# Side-chain swaps in a minibinder against a LuxR-related regulator

The target is a LuxR C-terminal-related transcriptional regulator from Halobacteria.

Target sequence: MGQSDTMLSPREQEVLEQMQKTLNTRSIATAMDIRISTVHTYLQRIDEKQRKAAATLAALDDIEYDERRARMTRDDDDDEGDSARDET

Starting minibinder, 63 residues: SLSRETRTKMMNIQIKLYAAVASGSSISEVEEEFERLLASTSSEDERRILRRAFSDLREEIKS

This is the structural model for those sequences.
Amino acid sequence: MGQSDTMLSPREQEVLEQMQKTLNTRSIATAMDIRISTVHTYLQRIDEKQRKAAATLAALDDIEYDERRARMTRDDDDDEGDSARDET
Amino acid sequence: SLSRETRTKMMNIQIKLYAAVASGSSISEVEEEFERLLASTSSEDERRILRRAFSDLREEIKS
């Protein structure tokens, strides 16, 4: 049941699988029976998806960090009562 | 011969290198990332493999 759940297309996943066997772009193209220029296009798309995923994770970390700091500050400063601070 | 973690890091470097070349961007940041990977790799066999692989990639993008 371990299915890949990524933004990568099937062909982009094949590129990554070939990269585990070779670090030579021409060899990847030959193994997939595609042009070298097509391999370059897939690598660009993989890079774009990786950058977007990293930015998303960083944004989530910033939210969690800000929430943790806000909680610590509120606890230390001792407000006059509990508020509806975390519904989820 | 490369550990799974080290191979994954090198694959990332290869991807970034070609993306930089395709966009006409400087490869300096990718080169720095490679040096950090090399510095963090204690296995002499793995270091040799990494140096060879990166050298081959740099020669490939020259052509």

All structures and binding outcomes described here are computational predictions, not laboratory measurements.

## Round 1: Y18H and D56R

Swapping Y18H in binder helix 1 and D56R in helix 3 leaves predicted affinity about the same. His18 lies against the target's His40 and Leu43, as the larger tyrosine does. Arg56 reaches target Asn24, whereas the short aspartate has no stable partner. The swaps may each be neutral or may offset one another, and the starting design remains the current lead.

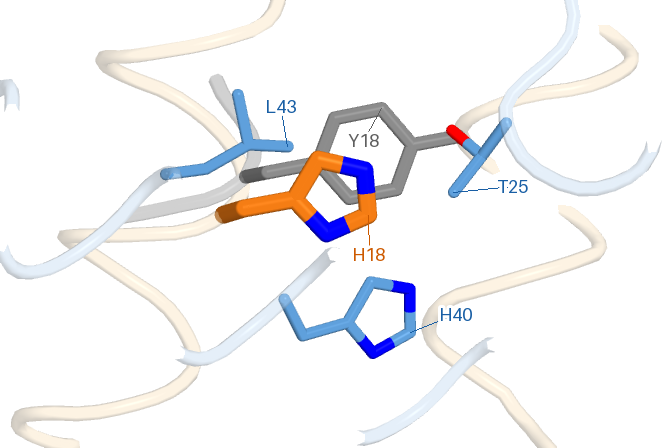
Y18H beside target Thr25, His40 and Leu43, with the old side chain in gray, the new one in orange and target residues in blue. Here and below, any dashes link polar atoms that lie close in one sampled model; only those that persist from model to model count as bonds in the text.

## Round 2: M11L

With M11L in helix 1, the design is expected to be a weaker binder and is set aside. The binder's Met11 rests against target Leu16, Met19 and Gln20, but the leucine variant cannot be placed reliably on the target. Both side chains are hydrophobic, which suggests that shape also matters here.

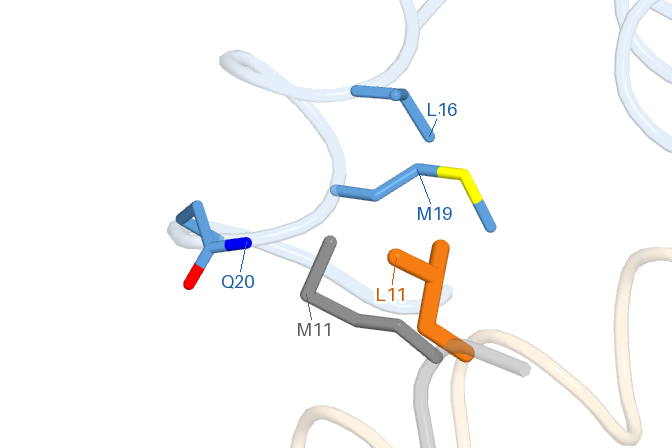
M11L with target Leu16, Met19 and Gln20.

## Round 3: Q14K and Y18H

The helix 1 pair Q14K and Y18H scores about level with the current lead, which stays. Lys14 preserves glutamine's packing against target Met19 and Leu23 and its hydrogen bond to the Leu23 backbone, and adds a bond to target Thr25. Meanwhile, His18 touches target Leu43 but not His40, and binder Arg7 loses its bond to the target's Met19 backbone. Gains and losses may roughly cancel.

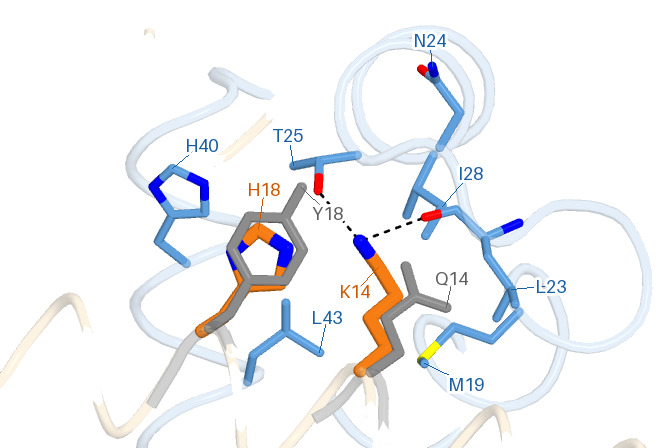
Q14K and Y18H among target residues including Met19, Leu23, Thr25, His40 and Leu43.

## Round 4: M11V, I15D and A19H

Together, M11V, I15D and A19H underperform in silico and are dropped. In the current lead, binder Met11 covers target Leu16, Met19 and Gln20, Ile15 meets target Met19, Ile46 and Asp47, and Ala19 also touches that aspartate. The variant has no dependable modelled binding mode. Placing a carboxylate near hydrophobic residues and another acid is plausibly costly, but no single swap can be blamed.

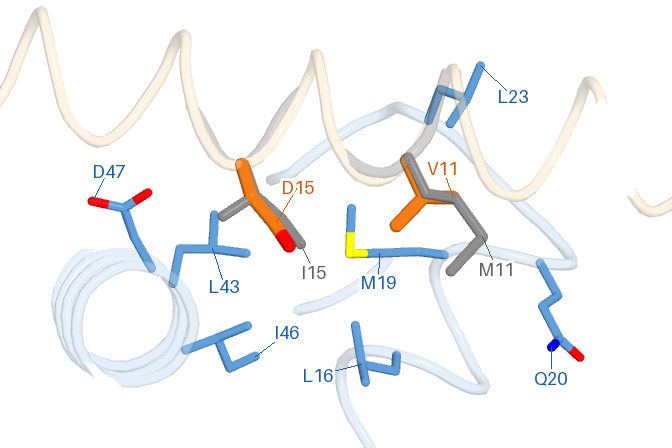
I15D and M11V, overlaid on the earlier design's pose, near target Leu16, Met19, Gln20, Ile46 and Asp47.

## Round 5: R7H and L57A

With R7H in helix 1 and L57A in helix 3, predicted affinity increases sharply, and this variant becomes the current lead. His7 retains arginine's hydrogen bonds to the backbone of target Met19 and Gln20, while its packing extends from Gln20 to Thr22 and Leu23 in the adjoining loop. Ala57 gives up leucine's marginal contact with target Leu23.

Elsewhere, binder Tyr18 now meets target Thr25, and binder Glu60 lies against target Ile36 and hydrogen-bonds to His40, although binder Gln14 leaves target Met19. A compact ring may suit the loop, and the smaller alanine may let helix 3 settle differently, but their contributions cannot be separated.

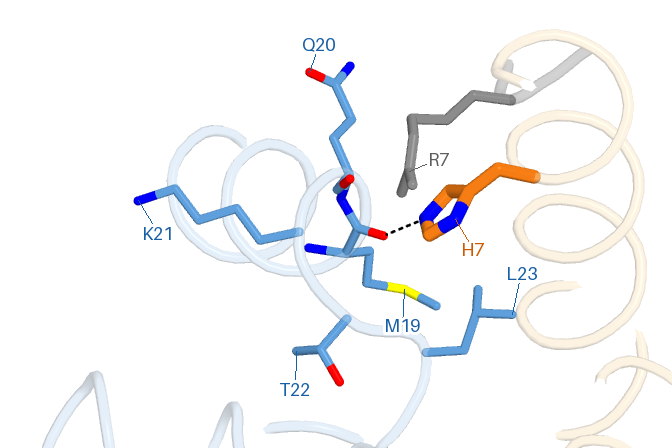
R7H beside the target segment from Met19 to Leu23.

## Round 6: M11I and A53E

The combination of M11I and A53E is predicted to be tolerated, without a gain that would displace the current lead. Ile11 keeps methionine's contacts with target Met19 and Gln20 but misses Leu16. In helix 3, Glu53 rests on target Leu23 as alanine does, while binder Glu60 parts from target Ile36. The Leu16 and Ile36 contacts thus appear dispensable in this setting.

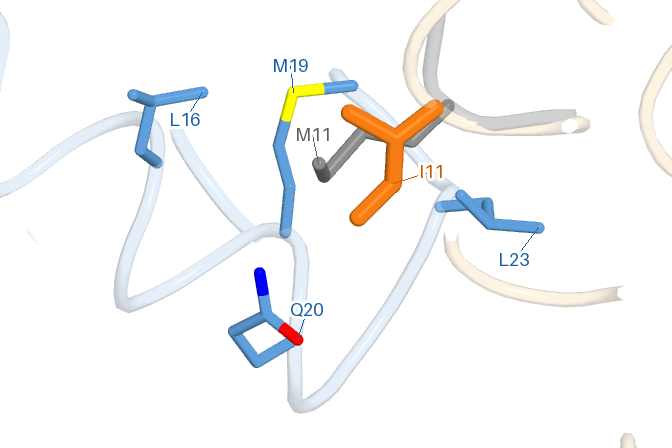
M11I with target Leu16, Met19, Gln20 and Leu23.

## Round 7: I15L

The I15L variant scores below the current lead and is not kept. Ile15, in binder helix 1, now sits against target Leu43 and Asp47, whereas leucine meets Leu43 and Ile46. Because the two side chains are isomers, the result suggests that the position of the branch affects the fit against this target helix.

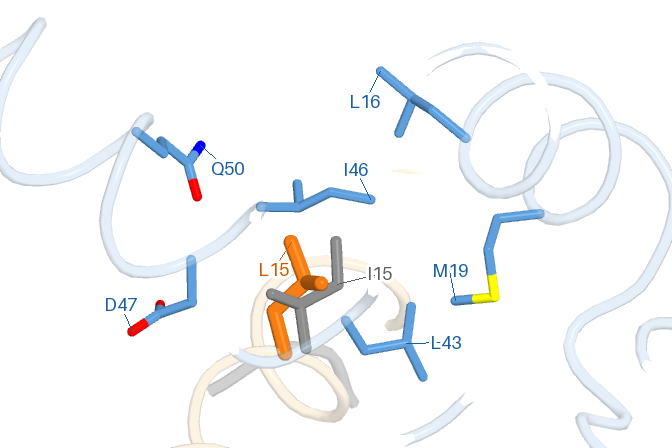
I15L among target residues including Met19, Leu43, Ile46 and Asp47.

## Round 8: Q14S, I15V and Y18F

Combining Q14S, I15V and Y18F is predicted to be highly damaging, so the current lead stands. Binder Gln14 contacts target Leu23 and bonds to its backbone, but the shorter serine only grazes target Met19. Val15 keeps isoleucine's target partners and adds Met19 and Ile46. Phe18 preserves the ring packing but, lacking a hydroxyl, loses tyrosine's hydrogen bond to target Thr25. Binder Glu60 also leaves target Ile36. The missing hydrogen bonds offer one explanation, though the smaller side chain at position 15 may contribute too.

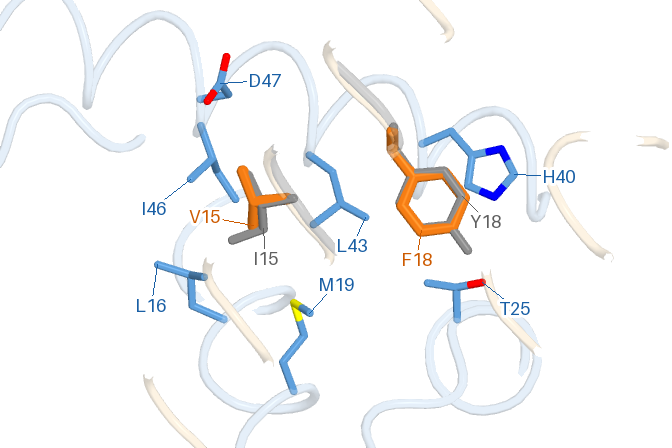
I15V and Y18F with target residues including Met19, Thr25, His40, Leu43 and Asp47.

## Round 9: Q14K

When Q14K is made alone, predicted affinity decreases steeply, and glutamine is retained. Like glutamine, Lys14 touches target Leu23 and bonds to its backbone, and it again adds a bond to target Thr25. However, binder Met11 loses target Leu16, and binder Tyr18 no longer packs against Thr25.

Lysine may compete with the tyrosine for space, or its charge may be hard to accommodate. Its milder result in round 3, alongside His18 and before R7H and L57A, suggests that any such cost depends on the surrounding binder residues.

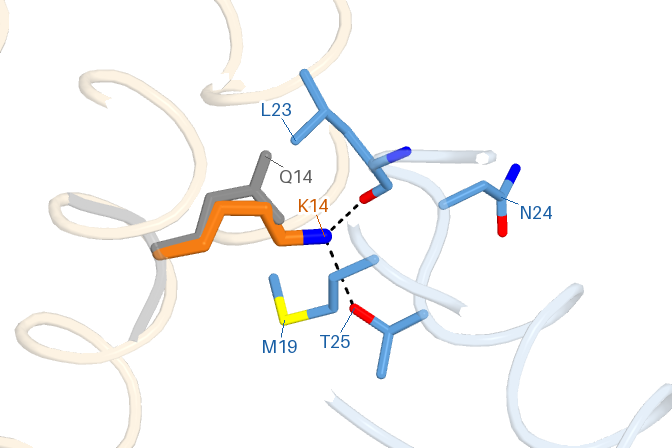
Q14K with target Met19, Leu23, Asn24 and Thr25.

## Round 10: D56R

On its own, D56R outperforms the current lead in silico and is carried forward. Asp56 has no lasting contact with the target, whereas the longer arginine spans the gap from helix 3 to Asn24 in the target loop. This added packing probably accounts for the gain. The same contact brings no net benefit in round 1, where Y18H accompanies it in a different background.

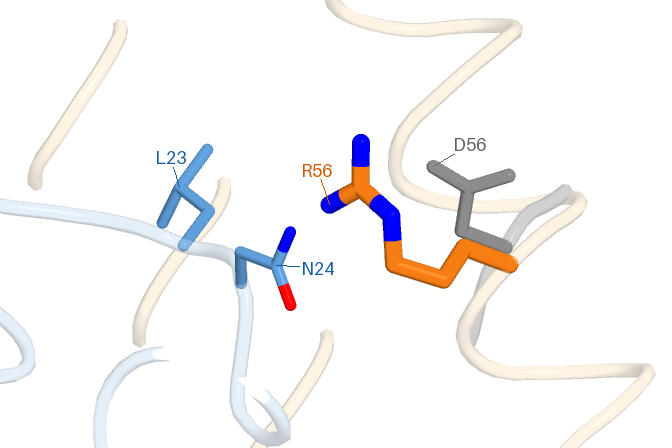
D56R beside target Leu23 and Asn24.

## Round 11: R56T

The R56T variant is expected to be a weaker binder, so Arg56 stays. Threonine fails to reach target Asn24, and binder His7 also loses its packing against target Thr22. Together with the aspartate result, this suggests that position 56 needs a long side chain to engage the loop.

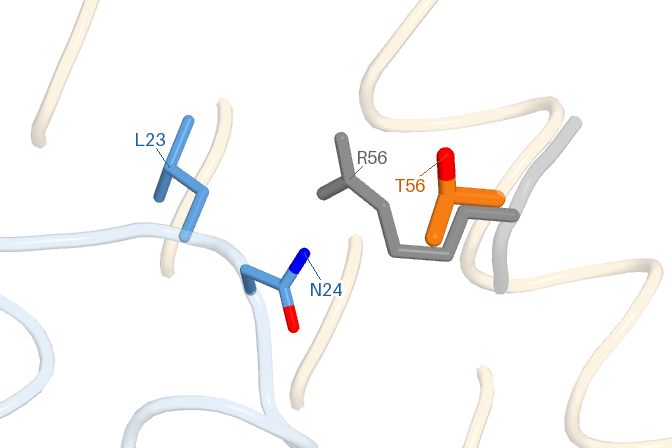
R56T beside target Leu23 and Asn24.

## Round 12: T8R and S42P

Introducing T8R in helix 1 and S42P in a binder loop makes little difference to predicted affinity, and neither is adopted. Thr8 has no regular target partner, and arginine merely brushes target Gln20. Position 42 makes no sustained contact as serine or proline, so both sites seem peripheral.

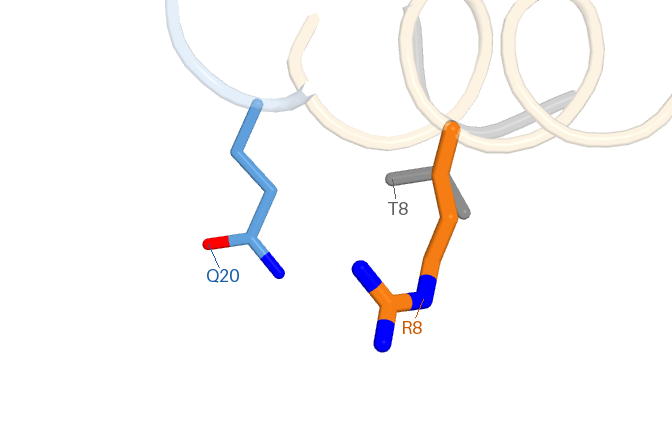
T8R near target Gln20.

## Round 13: S26E

The S26E swap scores on a par with the current lead, which is unchanged. Neither serine nor glutamate in this binder loop engages the target, so the added charge presumably faces solvent.

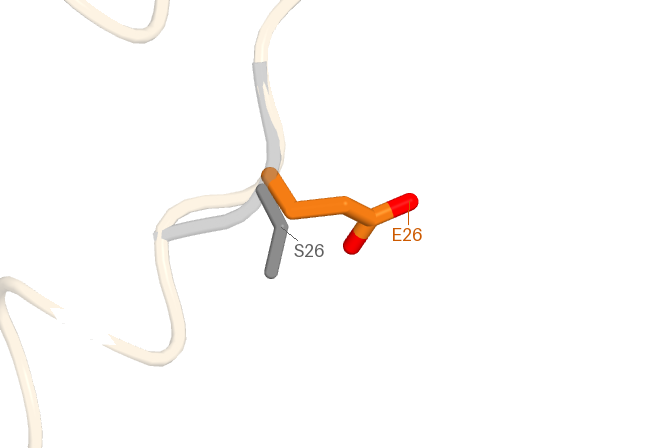
S26E, with no target residue close enough to be drawn.

## Round 14: Q14Y and A22H

The variant carrying Q14Y and A22H scores far below the current lead and is discarded. Locally, little is lost: Tyr14 keeps the packing and backbone bond to target Leu23 and adds target Met19, while His22 meets target Gln44 as alanine does. Farther away, binder His7 loses its bond to the target's Gln20 backbone and its contact with Thr22, and binder Glu60 leaves target Ile36. One or both bulky rings may shift helix 1 enough to loosen the fit elsewhere.

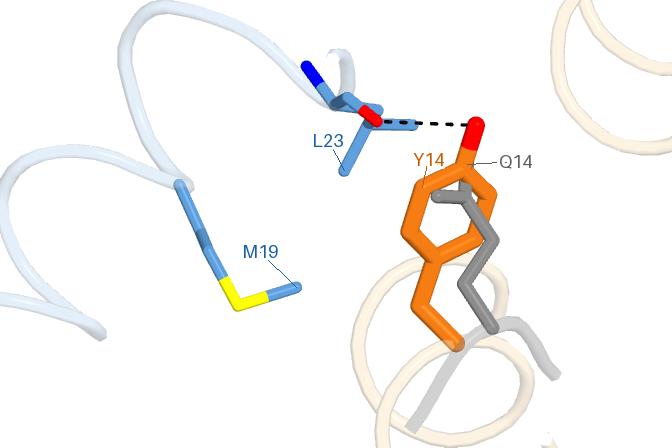
Q14Y with target Met19 and Leu23.

## Round 15: I15V, A19N and E60S

After I15V, A19N and E60S, predicted affinity decreases greatly, and the current lead is kept. In that lead, binder Ile15 contacts target Leu43 and Asp47, Ala19 contacts target Gln44 and Asp47, and Glu60 bonds to target Thr25 and His40 while touching Ile36. The variant's placement is too uncertain to assign new contacts. Serine is probably too short to replace glutamate's bonds, but either helix 1 swap could also matter.

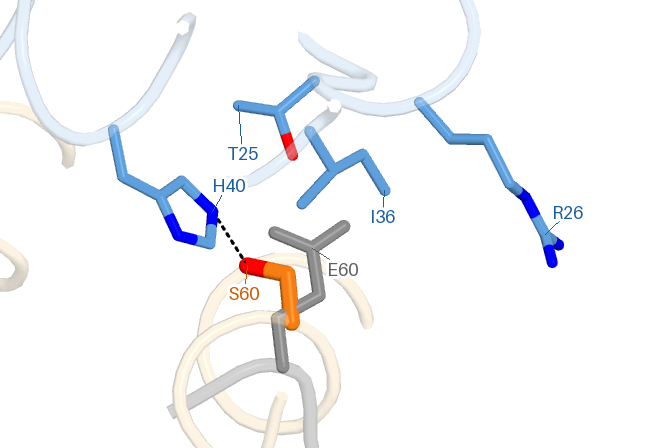
E60S with target Thr25, Arg26, Ile36 and His40.

## Round 16: I15T

The single swap I15T is predicted to be severely damaging and is rejected. Threonine touches the same target residues as isoleucine, Leu43 and Asp47, so the contacts alone do not explain the loss. It shares isoleucine's branching but is smaller and polar, and may bury less hydrophobic surface while leaving its hydroxyl without a partner.

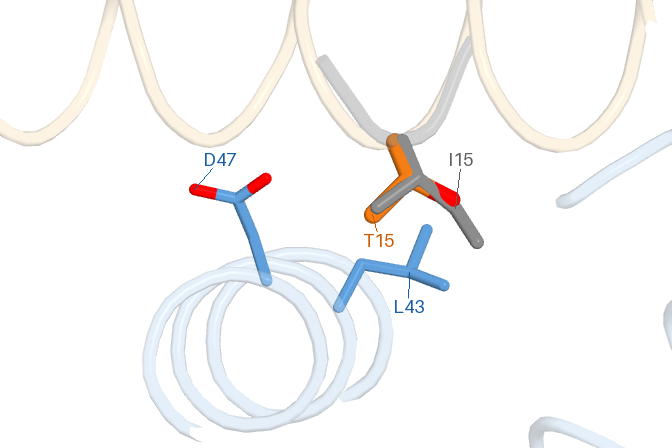
I15T against target Leu43 and Asp47.

## Round 17: V21K

With V21K, predicted affinity is essentially unchanged, and the current lead keeps its valine. Although position 21 belongs to binder helix 1, neither side chain makes a persistent target contact, which probably explains why a charge is accepted.

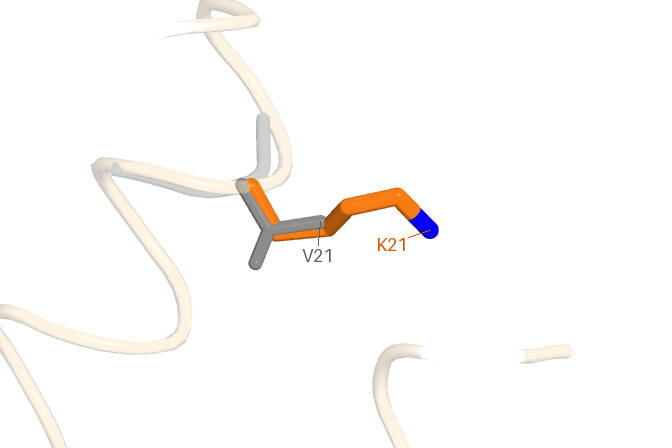
V21K, with no target residue near enough to appear.

## Round 18: Y18H, A19G and R58L

The set Y18H, A19G and R58L is predicted to be advantageous, and all three swaps enter the current lead. His18 holds on to target His40 and Leu43 but gives up tyrosine's contact with Thr25. Gly19 only skims target Asp47, where alanine packs against both Gln44 and Asp47. Position 58 in helix 3 has no stable target contact before or after.

The surrounding binder residues adjust: Met11 gains target Leu23, Gln14 regains target Met19, Ile15 trades target Leu43 for Ile46, and Glu60 loses target Ile36. Smaller residues at positions 18 and 19 may let helix 1 seat more favorably, but no swap is isolated, and the earlier pairs containing Y18H are neutral.

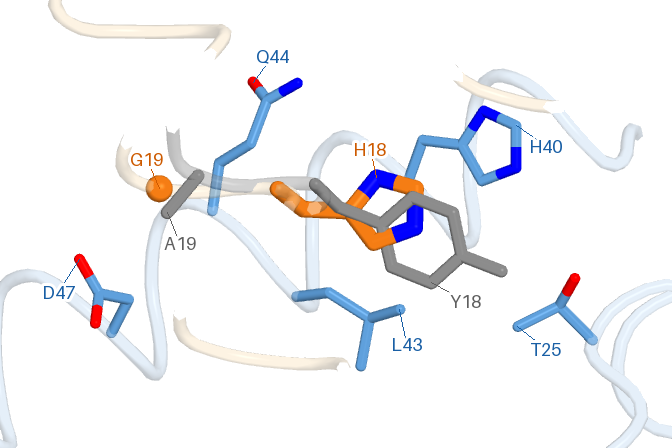
Y18H and A19G with target Thr25, His40, Leu43, Gln44 and Asp47.

## Round 19: M11N and E60W

Paired, M11N and E60W underperform the current lead in silico and are not retained. Asn11 contacts target Met19 and bonds to its backbone, but lacks methionine's packing against Gln20 and Leu23. Trp60 lies against target Ile36 and His40 without glutamate's hydrogen bonds to Thr25 and His40. Binder Ile15 gains target Met19 as binder Gln14 loses it, and His7 loses its bond to the target's Gln20 backbone. Reduced hydrophobic cover, lost polar bonds or both could be responsible.

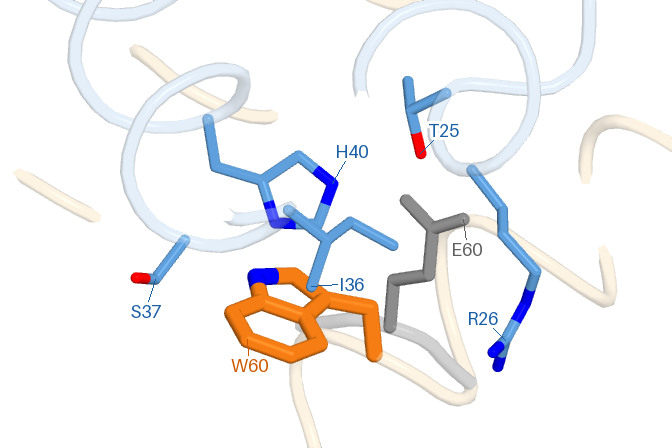
E60W with target Thr25, Arg26, Ile36, Ser37 and His40.

## The resulting design

The best design overall comes from round 18 and carries R7H, Y18H, A19G, D56R, L57A and R58L. It is expected to be a much stronger binder than the starting design, and its interface is modelled with confidence.

Final sequence: SLSRETHTKMMNIQIKLHGAVASGSSISEVEEEFERLLASTSSEDERRILRRAFSRALEEIKS

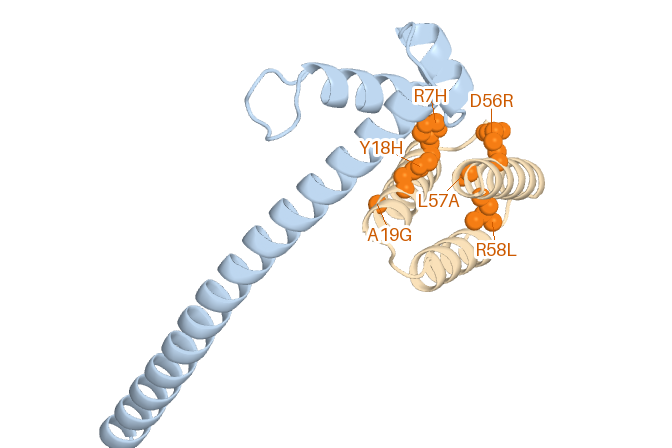
The whole final complex, with the target in pale blue, the binder in pale orange and side chains that differ from the start as orange spheres.

## What the predictions favor against this target

The predictions favor a binder whose helix 1 grips the target segment from Met19 to Leu23. Histidine at binder position 7, adopted together with Ala57, combines backbone hydrogen bonds with loop packing. Position 11 suits methionine, with isoleucine apparently tolerated, and glutamine at position 14 bonds to the target's Leu23 backbone. Binder Met10 and Ala53 add packing around that leucine.

Against the target helix running through His40 and Asp47, binder position 15 does best with the hydrophobic bulk and branching of isoleucine. A histidine or tyrosine ring at position 18 covers target His40 and Leu43, and the favored designs keep positions 19 and 22 small. From helix 3, a long arginine at position 56 reaches target Asn24, while glutamate at position 60 hydrogen-bonds to target Thr25 and His40. Binder positions 8, 21, 26 and 42 accept the swaps tried without predicted benefit.

The clearest choices to avoid are leucine at binder position 11, leucine or threonine at 15, short side chains at 56, and lysine at 14 in a design bearing His7 and Tyr18. Combined swaps also argue, less directly, against valine or asparagine at 11, serine or tyrosine at 14, valine or aspartate at 15, larger residues at 19 or 22, and replacing Glu60. In these predictions, an extra hydrogen bond or contact is not enough by itself, and each side chain has to suit the fit of the whole interface.